# Fitting a nanobody to a charged helical face of a plasmid stabilization protein

The site on this plasmid stabilization protein, from an unclassified Elusimicrobiota organism, posed a mixed chemical problem. Leucine and phenylalanine side chains lay among arginine, lysine and glutamate, so a binder had to cover a hydrophobic patch without stranding the surrounding charges.

Target: MPSRGLFFSPRSRRDLKALSRRDQEAILSDIESLASGAGLPAPPKVRKLKNVPNLHRLRTGDYRTIFRLTPGGIFILRVVPRKEFERALSRLWT

Starting nanobody: QVQLQESGGGLVQAGGSLRLSCAASGSVFRVADLGWYRQAPGKEREFVATISNVGITEYADSVKGRFTISRDNAKNTVYLQMNSLKPEDTAVYYCAVDLVPLDPRSRDFSYWGQGTQVTVSS

A model of the two together, with the target as the first chain:
Amino acid sequence: MPSRGLFFSPRSRRDLKALSRRDQEAILSDIESLASGAGLPAPPKVRKLKNVPNLHRLRTGDYRTIFRLTPGGIFILRVVPRKEFERALSRLWT
Amino acid sequence: QVQLQESGGGLVQAGGSLRLSCAASGSVFRVADLGWYRQAPGKEREFVATISNVGITEYADSVKGRFTISRDNAKNTVYLQMNSLKPEDTAVYYCAVDLVPLDPRSRDFSYWGQGTQVTVSS
Repeated sequence: MPSRGLFFSPRSRRDLKALSRRDQEAILSDIESLASGAGLPAPPKVRKLKNVPNLHRLRTGDYRTIFRLTPGGIFILRVVPRKEFERALSRLWT
Repeated sequence: QVQLQESGGGLVQAGGSLRLSCAASGSVFRVADLGWYRQAPGKEREFVATISNVGITEYADSVKGRFTISRDNAKNTVYLQMNSLKPEDTAVYYCAVDLVPLDPRSRDFSYWGQGTQVTVSS
């Protein structure tokens, strides 16, 4: 299967840079699997978000990656701890 | 952990060419900035070339026009094509990875290969 395009926002790169290398590697490994897989993993690993088009959340341990799935590829918007997820999601619209 | 393995080094006569390869283990290659550094005996490790996650390249002045860095994200591999080799290019060549680069000027190369020897005879 051909892999999808994979793109990172400047904010998501800053999010990742603030994490330990171990956490960066775990999260990036899961993200790469999204891009190379035939389809998105099922819940609870990946969940489509309500009331927002083409927005999904990937779970890696205590972290949540917010991404957009488009025909052009996967766009990583944020990488945050679980407890920051609702705040991060709400701030995407402002 | 990201692990890096260089290959393609060897003995070559001045004016010759070599192509170095560096294979990365792990699934994080596409987002990283990659580089080649070299170290001659008794000298400090020096910058040779970098390629950003979007393909922007930079070179040390001493190798511009002779060396070309490239990457193949599908194979998790970075290359260094070395042409018009000179005896002063003799060194151990290391590939390096900055896993989550923010800015090309503030790269933090944290993962390094074991090195491959390049020897250029006159």

The structures and binding effects described here were all computed, and none is an experimental finding. Numbering runs sequentially along each chain, without an antibody scheme. Each mutant was built on, and compared with, the best design so far, called the template.

Initially, the nanobody's CDR1 covered target Leu6, Phe8 and Leu28 and paired with Glu32. CDR3 lay along the target's helical stretch from Arg13 to Leu28.

## p.Leu99Val/p.Leu102Phe

This CDR3 pair was predicted to weaken binding. Leu99 had rested on target Leu28, and Leu102 on target Arg13, Arg14 and Lys17. The mutant had no reliable pose, and either the shorter valine or the bulkier ring could have been responsible.

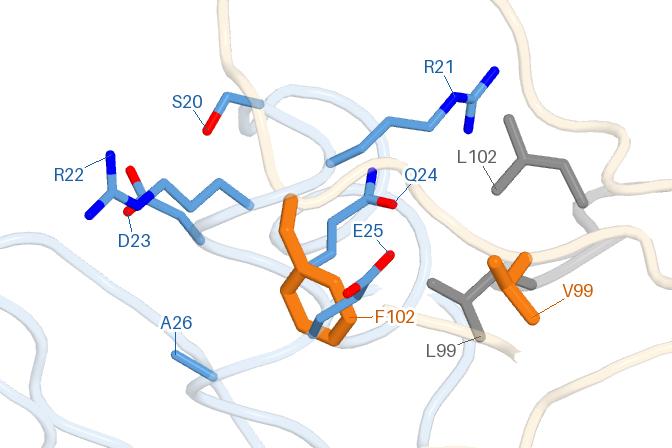
The p.Leu99Val/p.Leu102Phe mutant is overlaid on the template pose near target Arg21, Gln24 and Glu25, with old side chains gray, new ones orange and target residues blue. Throughout, dashed lines are the polar contacts of just the one model drawn; the text goes by what most predictions agree on, which may be fewer bonds.

## p.Ser110Leu

Predicted affinity fell with p.Ser110Leu. The CDR3 serine had hydrogen-bonded to target Arg21, which a leucine side chain cannot do. That loss may have mattered, although the mutant could not be placed with confidence.

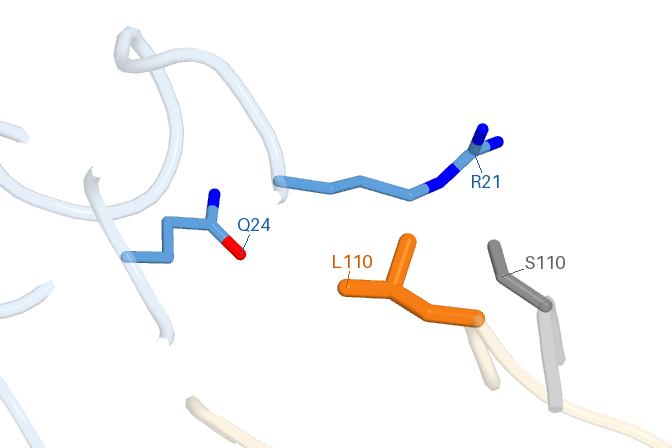
Position 110 carries p.Ser110Leu beside target Arg21 and Gln24.

## p.Arg30Ala/p.Val31Met/p.Arg105Gly

Together these substitutions were predicted to strengthen binding, and the mutant became the template. In CDR1, Arg30 had formed a salt bridge with target Glu32 and a hydrogen bond to the target Arg4 backbone; alanine only grazed target Leu6 and Glu32. Met31 kept valine's contacts with target Phe8 and Leu28 and also reached Arg13. Position 105, in CDR3, made no lasting contact in either form. Methionine's reach was a plausible benefit, but this mutant could not separate the three effects.

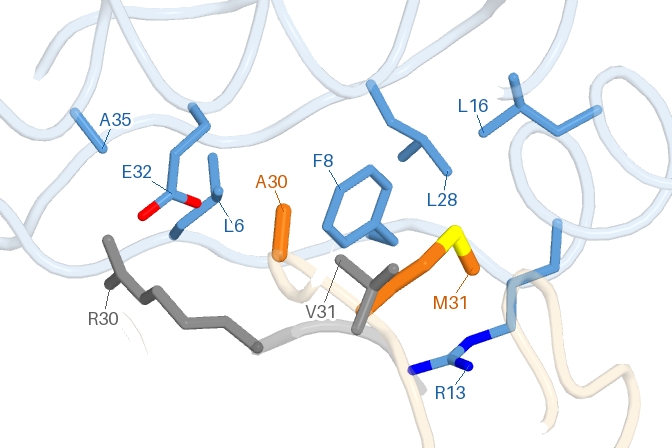
The p.Arg30Ala/p.Val31Met substitutions are shown with target Leu6, Phe8, Arg13, Leu28 and Glu32.

## p.Pro101Phe

This substitution was predicted to weaken binding greatly. The backbone of Pro101 had hydrogen-bonded to target Arg13, and the mutant yielded no dependable pose. Proline restricts the backbone, so it may have held CDR3 in shape for that bond.

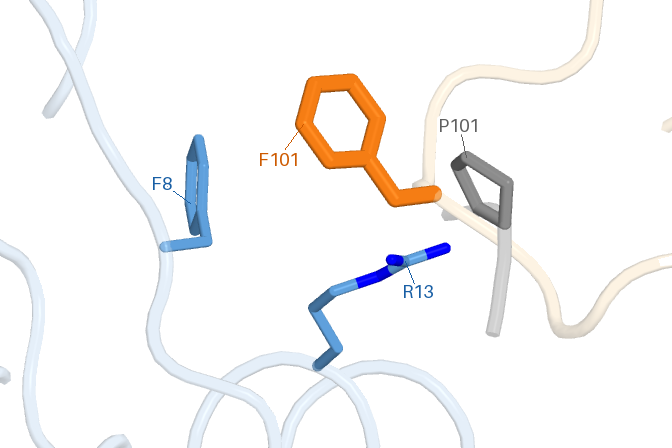
Target Phe8 and Arg13 are drawn beside p.Pro101Phe.

## p.Pro101Lys/p.Leu102Phe

Predicted affinity fell sharply for this pair, and its placement was uncertain. It removed the proline again, put a positive charge near target Arg13, and replaced the leucine lying against target Arg13, Arg14 and Lys17. Any of these could have hurt.

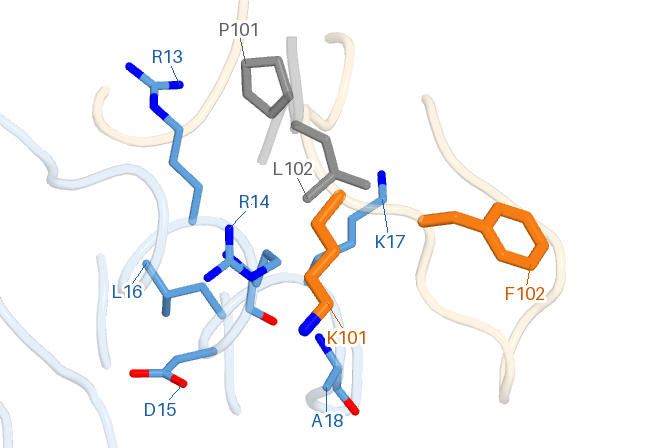
The p.Pro101Lys/p.Leu102Phe mutant is laid on the template pose by target Arg13, Arg14 and Lys17.

## p.Ala30Phe/p.Leu102Phe

The two phenylalanines were predicted to weaken binding severely, and no convincing complex emerged. Ala30 had only brushed target Leu6 and Glu32, while Leu102 had fitted against the basic side chains. Since p.Leu102Phe had appeared in other unfavorable mutants, the ring at 30 could not be blamed separately.

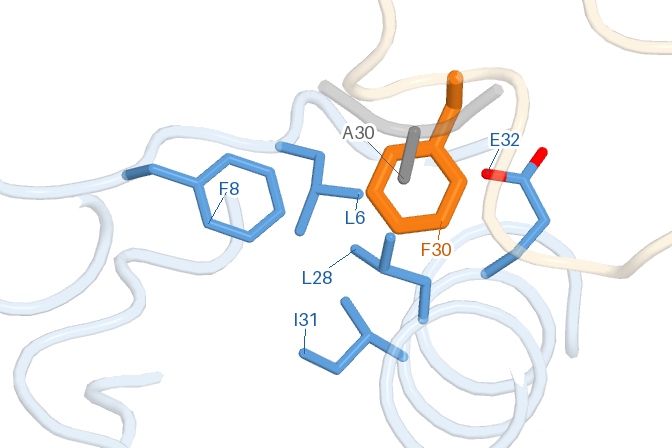
Superposed on the template pose, p.Ala30Phe appears near target Leu6, Phe8 and Glu32.

## p.Leu99Tyr

Tyrosine at 99 brought a large fall in predicted affinity. Leucine's contact with target Leu28 gave way to an unresolved pose. With the earlier valine mutant, this suggested a need for leucine's particular size and shape.

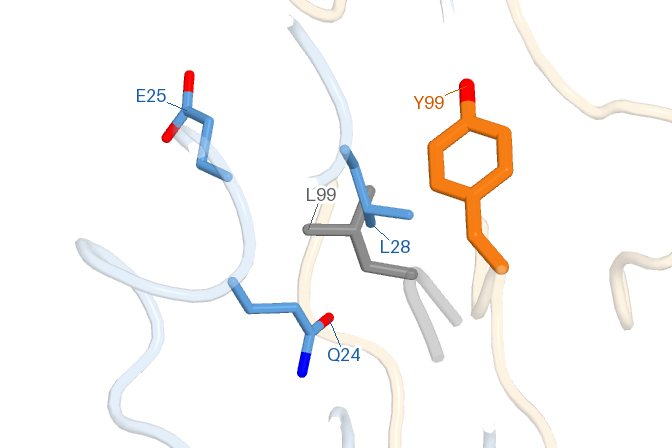
The p.Leu99Tyr substitution is shown with target Gln24, Glu25 and Leu28.

## p.Val28Thr/p.Val100Leu/p.Leu102Tyr

Predicted affinity dropped steeply for this triple mutant. Val28 in CDR1 had touched target Glu25 and Leu28. Val100 had nestled against target Leu16, Lys17 and Gln24, with a backbone hydrogen bond to Lys17, and Leu102 lay just beyond. With no trustworthy pose, the effects of added polarity and added bulk remained entangled.

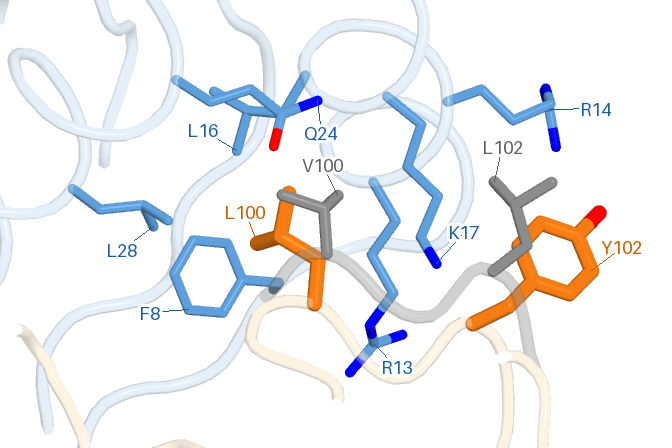
The p.Val100Leu/p.Leu102Tyr substitutions are drawn with target Arg13, Arg14, Leu16, Lys17 and Gln24.

## p.Asn53Gln/p.Leu99Asn

This pair was predicted to weaken binding substantially and left the docking uncertain. Asn53 in CDR2 had scarcely reached target Arg13. The likelier cause was therefore Asn99, a polar amide replacing the hydrophobic partner of target Leu28, though it was not tested alone.

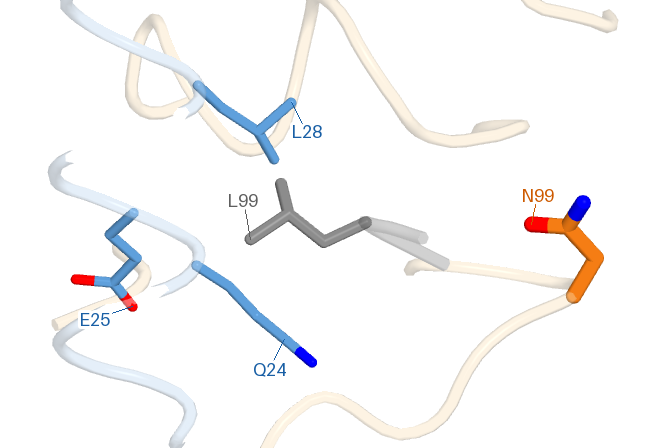
An overlay on the template pose shows p.Leu99Asn near target Gln24, Glu25 and Leu28.

## p.Ser110Asp

Predicted affinity was essentially unchanged by p.Ser110Asp, and the template stayed. Ser110 by now made only a glancing contact with target Arg21, whereas aspartate formed a salt bridge with it. Exposed ion pairs often gain little over their interactions with water, which may explain the result.

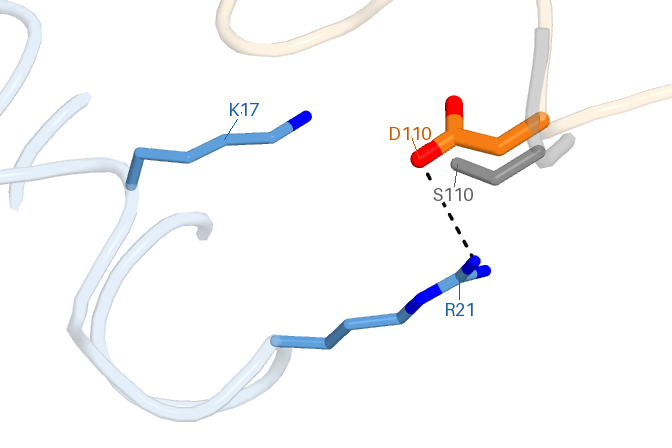
Target Lys17 and Arg21 are shown with p.Ser110Asp.

## p.Met31Val/p.Ser110Asp

This combination was predicted to weaken binding. Where Met31 had spanned target Phe8, Arg13 and Leu28, valine reached only Phe8. Asp110 paired with target Lys17, and Val100 lost its packing against target Lys17 and Gln24. Because aspartate alone had been neutral, the result pointed to the value of methionine's length.

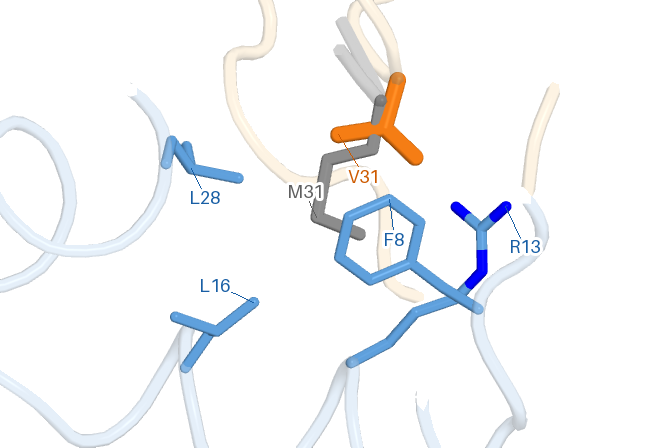
The p.Met31Val substitution is shown among target Phe8, Arg13, Leu16 and Leu28.

## p.Ser27Arg/p.Ser110Asp

Predicted affinity rose, and both substitutions entered the template. Ser27 in CDR1 had skimmed target Leu28, Ser29 and Glu32; arginine formed a salt bridge with Glu32 and a hydrogen bond to target Ser36. Asp110 paired with target Arg21. Met31 gained contact with target Leu16, while Asp98 lost its bridge to target Lys17. Given aspartate's neutrality alone, the gain probably came from Arg27, whose long cationic side chain suited this acidic edge.

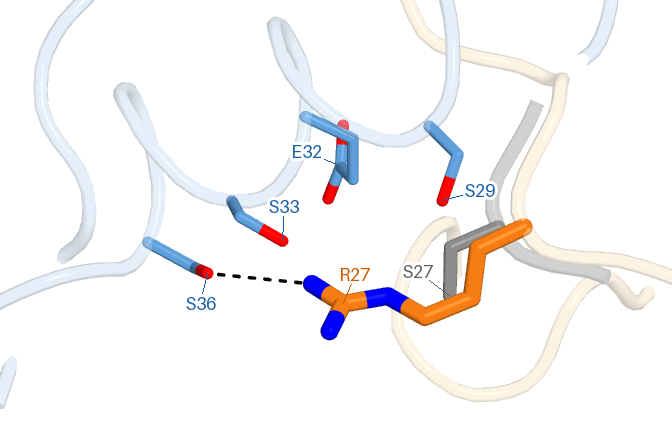
The p.Ser27Arg substitution is drawn beside target Ser29, Glu32, Ser33 and Ser36.

## p.Leu102Lys

Lysine at 102 was predicted to weaken binding drastically, with no credible pose remaining. Leucine had lain against target Arg13, Arg14 and Lys17, presumably along their hydrocarbon stems, where another positive charge would be repelled. Charge would not explain the aromatic mutants, so shape may also have mattered.

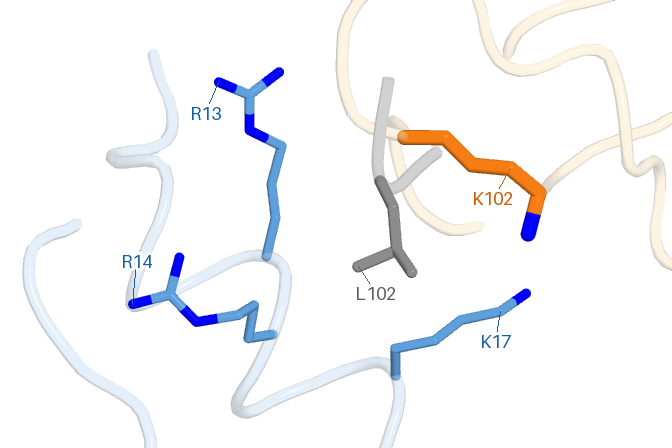
Target Arg13, Arg14 and Lys17 are drawn around p.Leu102Lys.

## p.Arg27Phe/p.Asp110Thr

A steep fall in predicted affinity followed these substitutions. They removed the charges behind the bridges from Arg27 to target Glu32 and from Asp110 to target Arg21, and the binding mode became indeterminate. Neither loss was isolated.

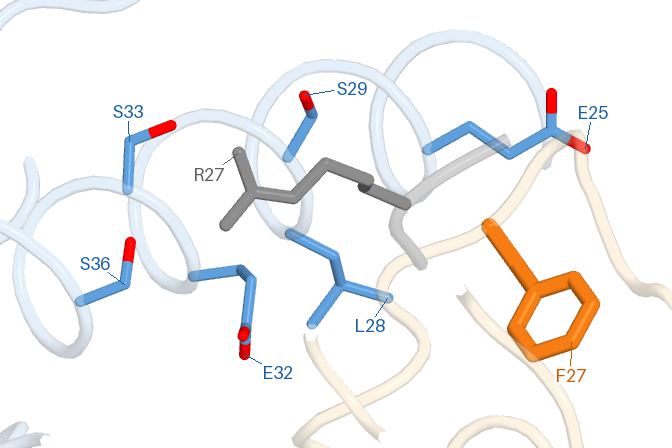
The p.Arg27Phe substitution is overlaid on the template pose near target Glu25, Ser29, Glu32 and Ser36.

## p.Ser52Ala

This CDR2 substitution was predicted to strengthen binding and was carried forward. Neither serine nor alanine touched the target consistently, yet the pose shifted. Framework Val2 moved from target Glu25 to Arg21. Arg27 left target Ser36, gaining contact with target Glu25 and a backbone hydrogen bond to Arg21. The effect was presumably indirect, and the contacts did not explain it.

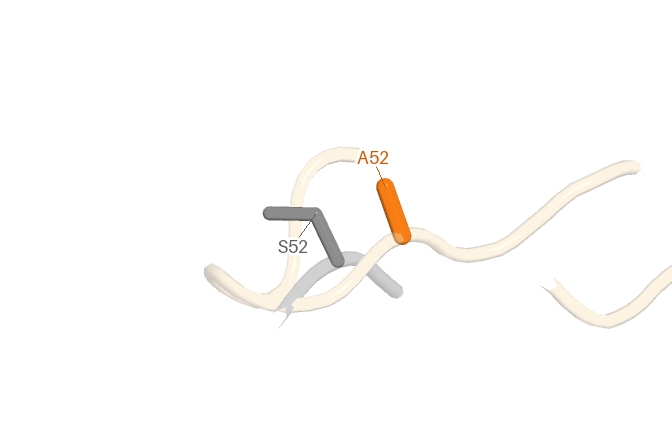
The p.Ser52Ala substitution is shown with no target residue close enough to draw.

## p.Glu58Asp/p.Asp98Asn/p.Val100Ile

These three substitutions were predicted to weaken binding markedly and gave no reliable complex. Glu58 in CDR2 had no stable target contact. Asp98 had regained its bridge to target Lys17, which neutral asparagine could not reproduce, and isoleucine enlarged the side chain facing target Leu16 and Lys17.

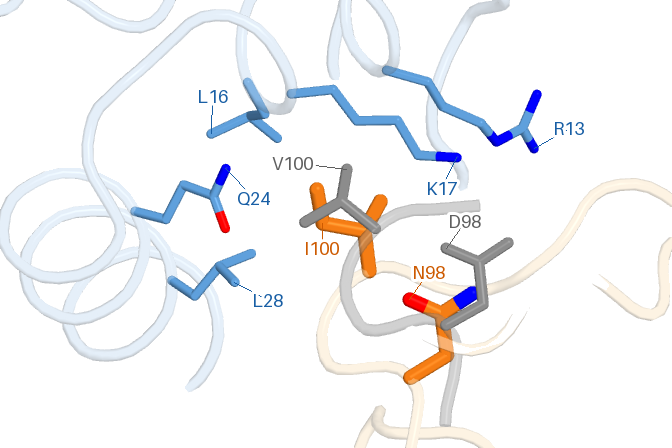
The p.Asp98Asn/p.Val100Ile substitutions are shown near target Leu16, Lys17 and Gln24.

## p.Val100Ile

Alone, p.Val100Ile also lowered predicted affinity. Isoleucine kept valine's packing on target Leu16 and Lys17 and added Gln24 and Leu28, but lost the backbone hydrogen bond to Lys17. Val2 also let go of target Arg21, and Arg27 of target Glu25. The extra bulk seemed to unseat the loop. The triple mutant's larger fall suggested a further cost from its other substitutions, most plausibly p.Asp98Asn.

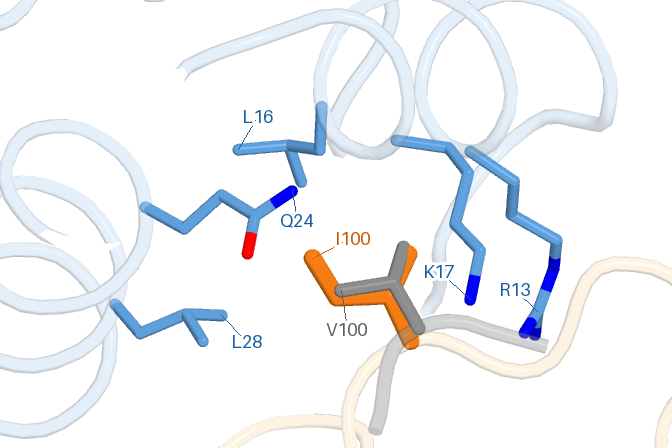
Target Leu16, Lys17, Gln24 and Leu28 are drawn around p.Val100Ile.

## The resulting design and what the target favored

The best design carried p.Ser27Arg/p.Arg30Ala/p.Val31Met/p.Ser52Ala/p.Arg105Gly/p.Ser110Asp. Its predicted binding was far stronger than that of the starting nanobody, although the modelled interface was only moderately confident.

Best design: QVQLQESGGGLVQAGGSLRLSCAASGRVFAMADLGWYRQAPGKEREFVATIANVGITEYADSVKGRFTISRDNAKNTVYLQMNSLKPEDTAVYYCAVDLVPLDPGSRDFDYWGQGTQVTVSS

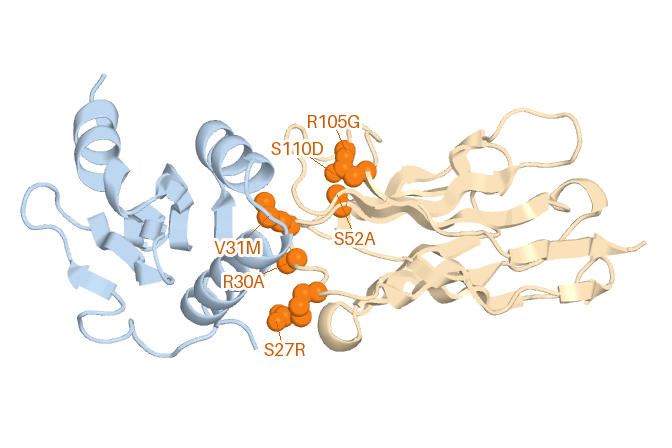
The whole complex shows the target in pale blue and the nanobody in pale orange, with side chains changed from the start as orange spheres.

In CDR1, the predictions favored a long, flexible hydrophobic side chain at 31, where methionine covered target Phe8, Arg13, Leu16 and Leu28. The nanobody's Phe29 packed alongside, against target Glu25, Leu28, Ser29 and Glu32. Arginine was favored at 27, although its partners shifted with the pose and ended as target Arg21, Glu25 and Ser29. Alanine at 52 helped from outside the interface.

In CDR3, the predictions favored keeping Leu99, Val100, Pro101 and Leu102, a compact nonpolar run that ended up against target Arg13, Arg14, Leu16, Lys17 and Arg21, secured by backbone hydrogen bonds. Asp98 and Asp110 both finished paired with target Lys17, though the charge at 110 had brought no clear gain alone. The changes to avoid were aromatic rings or positive charges in that run, extra bulk at 100, loss of the proline, and a shorter side chain at 31.